# Editing a minibinder against a DUF3168 domain-containing protein

The target is a DUF3168 domain-containing protein from Jeotgalibacillus.

Target sequence: MSVTGVIQNALAPVTVPTALHFYSGSATTYVIYFEVVDRPNIHTDNKLQNTLSNVQVSVYSKSNYNALVSQVKELMAEAEFLFTGGIPGYETDTGYYYYHLTYNYSMKLSD

Starting binder: NFSREEQLLYYYFLHKINFLQKDKGRKFSEEEIFKMLQKYVARQGMDVSEEIMREIARKIFEILQ

Predicted structure:
Amino acid sequence: MSVTGVIQNALAPVTVPTALHFYSGSATTYVIYFEVVDRPNIHTDNKLQNTLSNVQVSVYSKSNYNALVSQVKELMAEAEFLFTGGIPGYETDTGYYYYHLTYNYSMKLSD
Amino acid sequence: NFSREEQLLYYYFLHKINFLQKDKGRKFSEEEIFKMLQKYVARQGMDVSEEIMREIARKIFEILQ
Repeated sequence: MSVTGVIQNALAPVTVPTALHFYSGSATTYVIYFEVVDRPNIHTDNKLQNTLSNVQVSVYSKSNYNALVSQVKELMAEAEFLFTGGIPGYETDTGYYYYHLTYNYSMKLSD
Repeated sequence: NFSREEQLLYYYFLHKINFLQKDKGRKFSEEEIFKMLQKYVARQGMDVSEEIMREIARKIFEILQ
């Protein structure tokens, strides 16, 4: 299962839309997630290995998102994602408040 | 392949363009997206080559058609 599939499963209790890469619906509160890859792939197809994945989960909202951000943090922690940072802000061109949550995750070939 | 900073810029700008297209009720051309990105990068003082900005704009255009 991909790391983005693990995120999708982890966020299943979230009641606002969650979307991979971008959200194309009409809701004014939603969650976007994606993997960030910052180095060449290492081809070790003949060996089992853990891979370290860097991911971002972004909460966007036109209104208060504090409860949603807390819920996302709890769900990601329950799924064993390691929190690496959070950046709240406001995008003036769109009028959205955002919270970018970043994580590391160790993918295992067992389990 | 984009660097980490280039990937973050791509996903941020993808969100922005997707919203603006819905808000304005029309699709932007690849060149329009590039010009908007170029202006944003300049305003933010980011060190991003024109080649990378054009590739980002192309990918956003393709995914949002």

All structures and binding outcomes here are computed rather than measured, so read each as a prediction.

## Round 1: Y12Q and N18K

In the starting binder, our first baseline, Y12 hydrogen-bonds to target E91, and N18 to the backbone of target Y23. What do Y12Q and N18K do?

Result: The variant is predicted to bind more weakly, so the baseline stays. It cannot be placed reliably on the target, though disturbing those hydrogen bonds is a plausible cause.

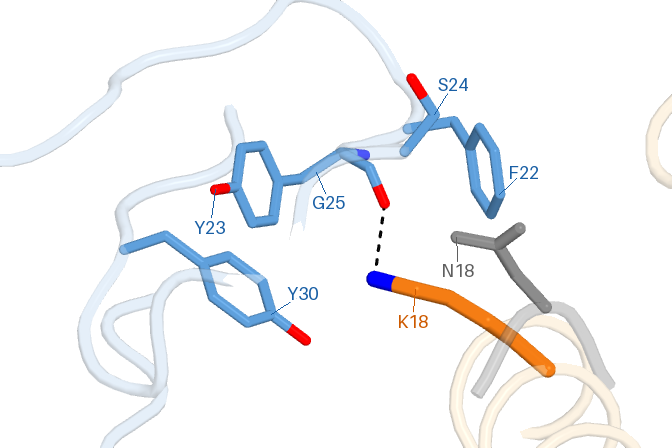
N18K near target F22, Y23 and S24, with the old side chain gray, the new one orange and target residues blue. In every panel, a dashed line is a polar contact in that particular model; some don't hold up in repeat predictions, and the text doesn't count them.

## Round 2: I63F and L64Y

On the binder's third helix, I63 and L64 both rest against target F22. How does the aromatic pair I63F and L64Y compare?

Result: This design is predicted to bind far more weakly and is dropped. No dependable complex emerges; the larger rings may crowd target F22 or the binder's own helices.

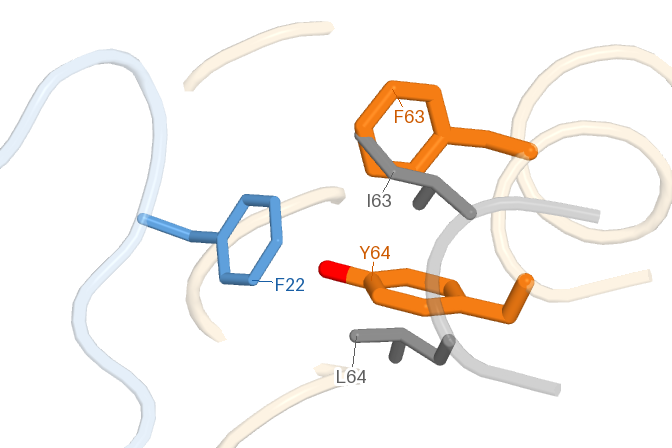
I63F and L64Y beside target F22.

## Round 3: Y11F and H15N

On the binder's first helix, Y11 touches target H21 and F34. Binder H15 hydrogen-bonds to target Y30 and lies against I32 and Y60. What follows from Y11F and H15N?

Result: The design is predicted to bind far more tightly and becomes the baseline. Binder F11 keeps the same partners, while N15 touches target F22 and hydrogen-bonds to the backbone of target H21 and Y23. Binder Y12 also gains contact with target Y98 and H100. Asparagine's short amide probably suits the loop's backbone, but either edit could contribute.

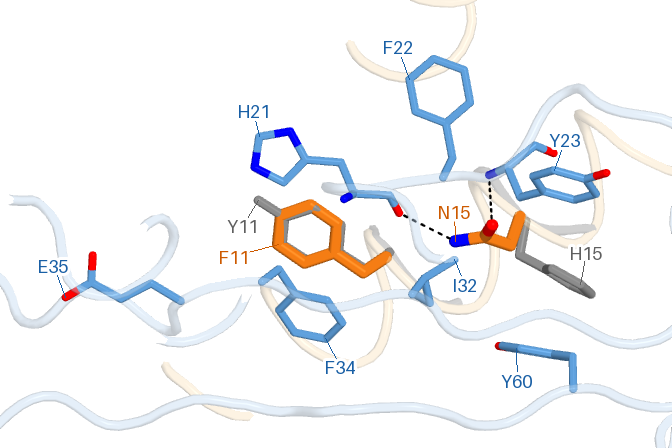
H15N and Y11F among target H21, F22, Y23 and F34.

## Round 4: N18A and A42Q

Binder N18 now touches target F22 and hydrogen-bonds to S24 and the Y23 backbone. A42, on the binder's second helix, has no lasting target contact. Where do N18A and A42Q lead?

Result: With both edits, the binder is predicted to bind more tightly, and both enter the baseline. Binder A18 still touches target F22, and Q42 finds no steady partner. Binder N15 trades its bond to target H21 for one to Y30 and gains contact with I32. Alanine may let the helix settle differently, though its effect is not isolated.

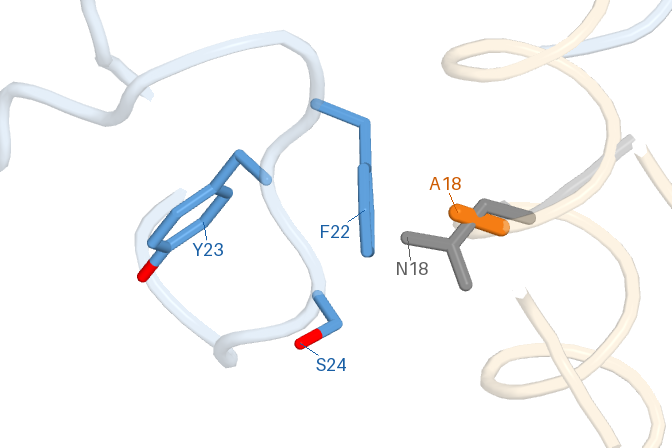
N18A beside target F22, Y23 and S24.

## Round 5: N15Y and F19L

Binder N15 bonds to target Y30 and the Y23 backbone, while binder F19 leans on target T94 and Y96. What happens with N15Y and F19L?

Result: The variant is predicted to bind far more weakly, and neither edit is kept. Its placement is uncertain, but tyrosine may be too large for the space asparagine occupies.

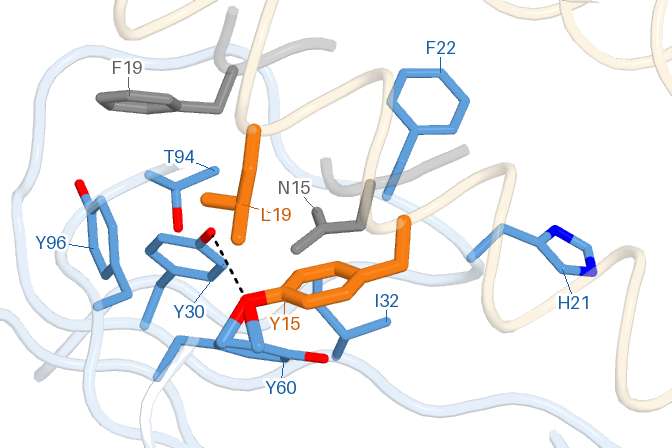
N15Y and F19L with target F22, Y30, T94 and Y96.

## Round 6: L9F and F19I

Binder L9 makes no consistent target contact, and F19 meets target T94 and Y96. How does the design respond to L9F and F19I?

Result: Predicted binding is essentially unchanged, and the baseline stands. Binder I19 reaches the same target residues, while F9 stays out of steady contact. This suggests position 19 does not require a ring.

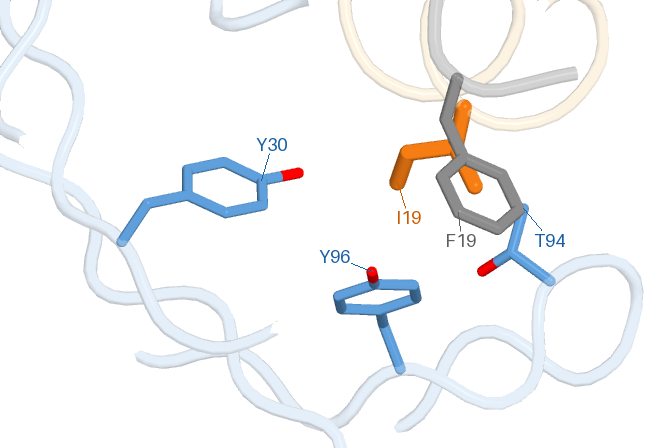
F19I near target Y30, T94 and Y96.

## Round 7: L8Y and K22Q

Binder L8 sits against target F34, and binder K22 lies along the target loop at S24, G25 and S26. What would you expect from L8Y and K22Q?

Result: The edited binder is predicted to bind more weakly and is set aside. Binder Y8 touches target F34, V36 and Q56, while Q22 only hydrogen-bonds to the backbone of target G25. Lost packing along the loop may matter, or tyrosine may fit less well despite its reach.

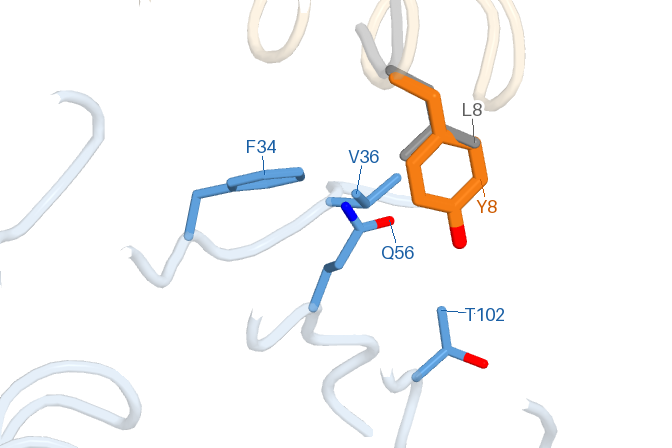
L8Y with target F34, V36 and Q56.

## Round 8: F11Y and K16R

Binder F11 contacts target H21 and F34, and binder K16 forms salt bridges with target E91 and D93. What is the effect of F11Y and K16R?

Result: This pair is predicted to bind far more weakly, leaving the baseline in place. Binder Y11 keeps its partners and R16 keeps both salt bridges. Elsewhere, binder Y12, N15 and A18 lose contacts with target Y98, Y30 and F22, respectively. Even conservative edits may shift how the helix sits.

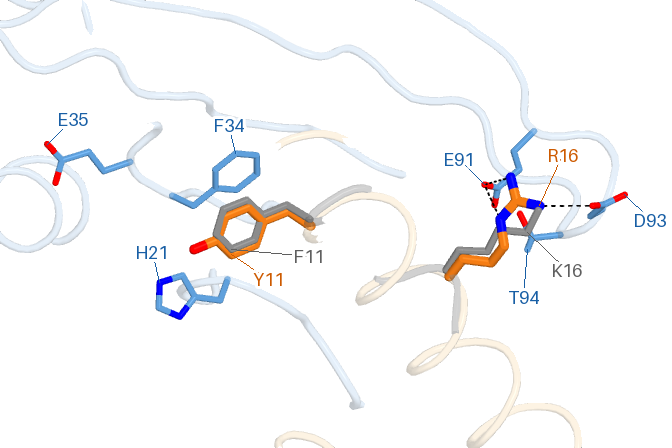
K16R and F11Y with target H21, F34, E91 and D93.

## Round 9: F11Q and N15I

The ring of binder F11 meets target H21 and F34, while binder N15 bonds to target Y23 and Y30. How do F11Q and N15I fare?

Result: The design is predicted to bind far more weakly and is discarded. There is no trustworthy model of its interface, but isoleucine's side chain cannot form asparagine's hydrogen bonds, a likely cost.

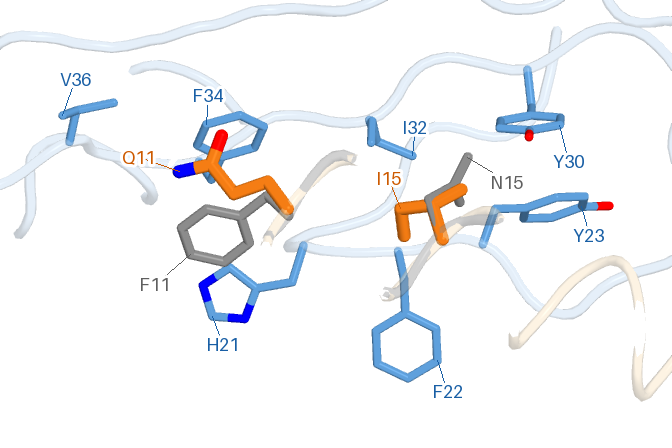
N15I and F11Q, laid onto the baseline's pose, near target H21, Y23, Y30 and F34.

## Round 10: L14F and Y40F

Binder L14 nestles against target F22, and Y40, on the binder's second helix, only grazes target E91. What comes of L14F and Y40F?

Result: The baseline stays, as this variant is predicted to bind far more weakly. Its position on the target is unresolved. Crowding around target F22 is one possibility, though the missing hydroxyl at binder position 40 could also matter.

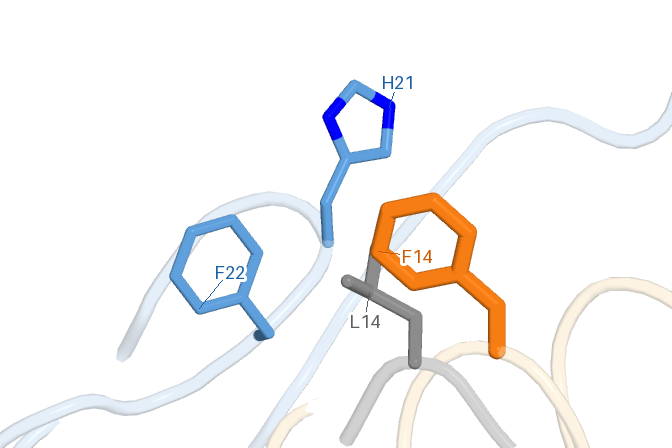
L14F beside target H21 and F22.

## Round 11: L14W and L64M

Binder L14 and L64 approach target F22 from different helices. What if they are changed by L14W and L64M?

Result: The variant is predicted to bind far more weakly and is not kept. Binder W14 touches target H21 and F22, but M64 has no steady contact, and binder Y12 loses packing against target E91 and Y98. The bulky indole may displace its neighbours.

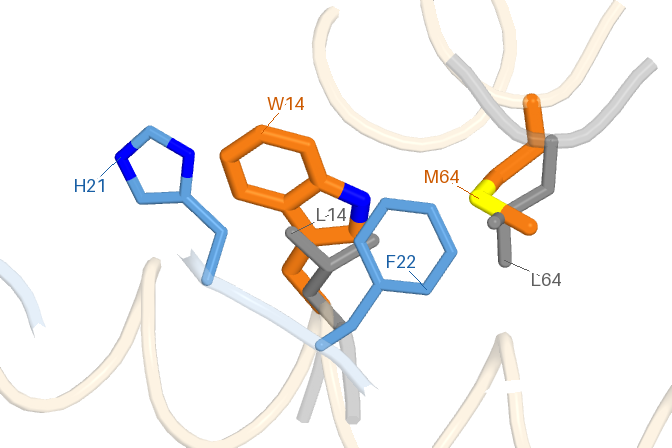
L14W and L64M around target H21 and F22.

## Round 12: L8R and Y12D

Binder L8 touches target F34, while binder Y12 bonds to target E91 and lies against Y98 and H100. What do the charges of L8R and Y12D bring?

Result: This binder is predicted to bind more weakly, so both edits are dropped. Binder R8 contacts target V36 and hydrogen-bonds to N54, and binder D12 bonds to target Q56. These new polar links probably fail to repay the lost packing against the target's rings.

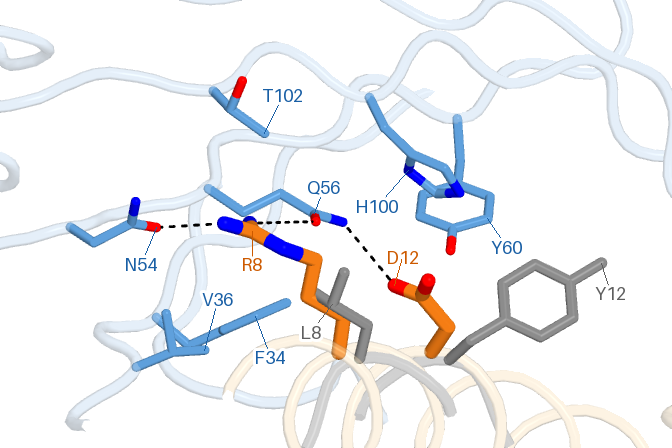
Y12D and L8R with target F34, V36, N54 and Q56.

## Round 13: F19L and R43P

Binder F19 rests on target T94 and Y96, and binder R43 forms a salt bridge from the second helix to target D93. How do F19L and R43P affect binding?

Result: The design is predicted to bind more weakly, and the baseline holds. Binder L19 keeps both partners and adds target Y30, whereas P43 loses the salt bridge. Proline also tends to disrupt helices, making it the likelier cause.

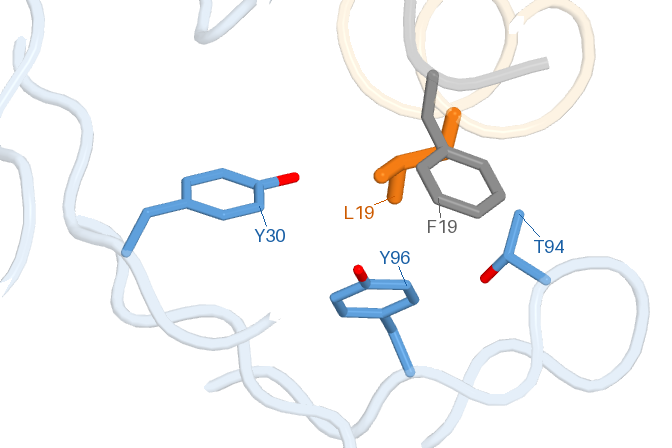
F19L against target Y30, T94 and Y96.

## Round 14: R4L and L8T

Early in the binder's first helix, R4 touches target V36 and L8 touches target F34. Which way do R4L and L8T move the prediction?

Result: Carrying both, the binder is predicted to bind far more weakly, and neither is adopted. Binder L4 reaches target V36, V37 and D38, but T8 leaves target F34 and merely brushes V36 and Q56. Threonine may be too short and polar to replace leucine.

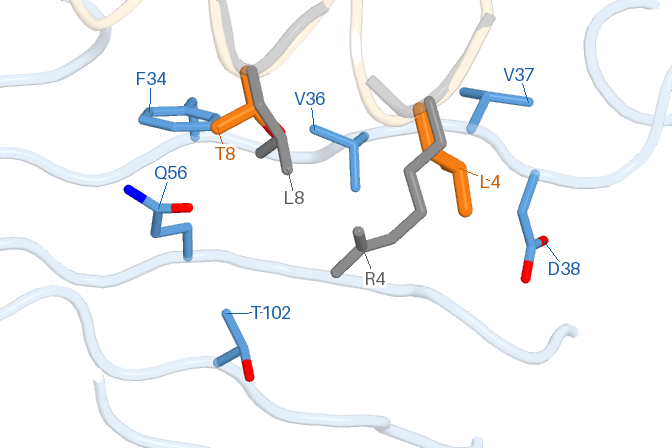
R4L and L8T near target F34, V36, V37 and D38.

## Round 15: F11Q and F19Y

Binder F11 lies against target H21 and F34, and binder F19 against target T94 and Y96. What happens when F11Q is paired with F19Y?

Result: The variant is predicted to bind about as tightly as the baseline, which is retained. Binder Q11 hydrogen-bonds to target H21 and still touches F34, while binder Y19 keeps both partners. Glutamine is tolerated in this pairing, which points toward N15I as the larger problem in round 9.

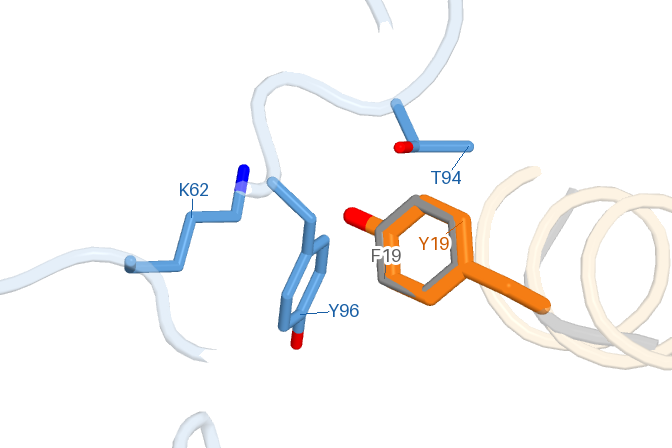
F19Y with target K62, T94 and Y96.

## Round 16: K16Y and F19N

Binder K16 pairs with the target's acidic E91 and D93, next to where binder F19 meets target T94 and Y96. What do you predict for K16Y and F19N?

Result: This design is predicted to bind far more weakly and is set aside. Binder Y16 hydrogen-bonds to target D93, but the salt bridges are gone. Binder N19 keeps its neighbours and bonds to target Y30. Neutral hydrogen bonds may be poor compensation for losing a charge and a hydrophobic ring.

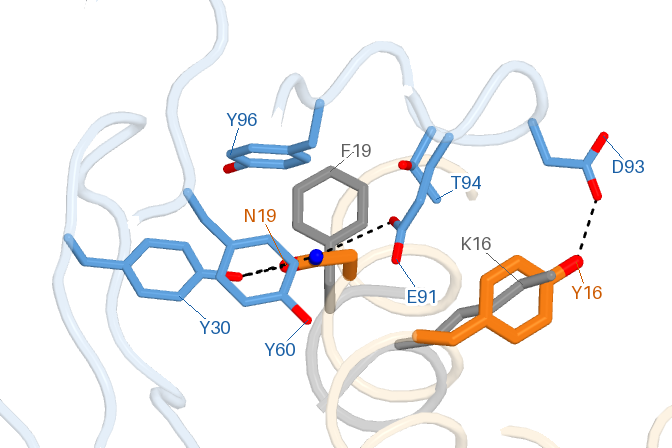
K16Y and F19N among target Y30, E91, D93, T94 and Y96.

## Round 17: K16R and F19V

Binder K16 bridges target E91 and D93, and binder F19 contacts target T94 and Y96. How does K16R with F19V compare?

Result: The variant is predicted to bind more weakly, so the baseline remains. Binder R16 keeps both salt bridges and V19 keeps both partners. Yet binder Y12, N15 and A18 lose the same contacts as in round 8, suggesting that arginine, the shared edit, shifts the helix.

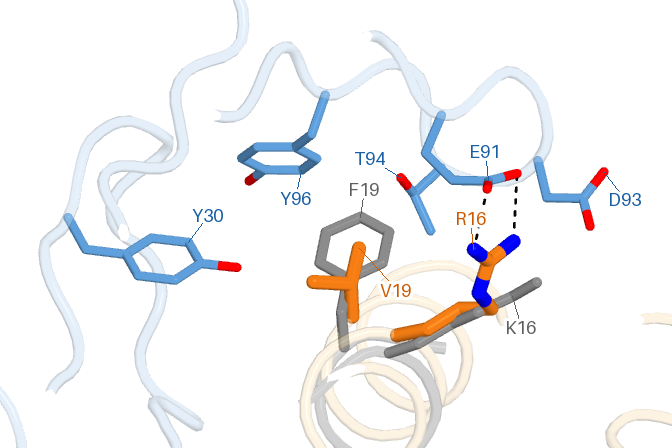
K16R and F19V with target E91, D93, T94 and Y96.

## What the predictions favor

The best design is the one from round 4, carrying Y11F, H15N, N18A and A42Q. It is predicted to bind far more tightly than the starting binder, and its interface is modelled with confidence.

Final binder: NFSREEQLLYFYFLNKIAFLQKDKGRKFSEEEIFKMLQKYVQRQGMDVSEEIMREIARKIFEILQ

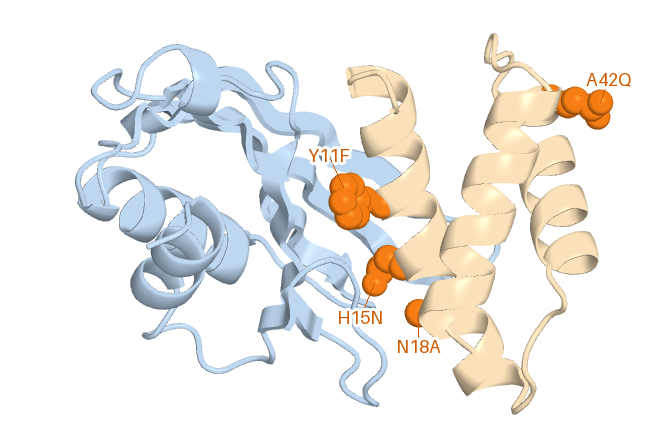
The final complex, with the target pale blue, the binder pale orange and side chains that differ from the start as orange spheres.

The binder's first helix carries most of the modelled interface. At its centre, the predictions favor asparagine at 15, bonding to target Y30 and the Y23 backbone, with a small alanine nearby at 18. They favor leucine at 8 and phenylalanine at 11 against target F34, although glutamine at 11 is tolerated alongside F19Y.

Target F22 appears best served by the binder's aliphatic L14, I63 and L64. The target's acidic E91 and D93 are matched by binder K16, supported by R43, while binder Y12 bonds to target E91 and rests against Y98 and H100. Binder position 19 looks more permissive, accepting isoleucine or tyrosine in the pairs tried.

Because every edit comes paired, the cautions are inferences. The predictions disfavor added aromatic bulk around target F22, tyrosine or isoleucine at binder position 15, replacements for binder L8, Y12 or K16, and proline at binder position 43.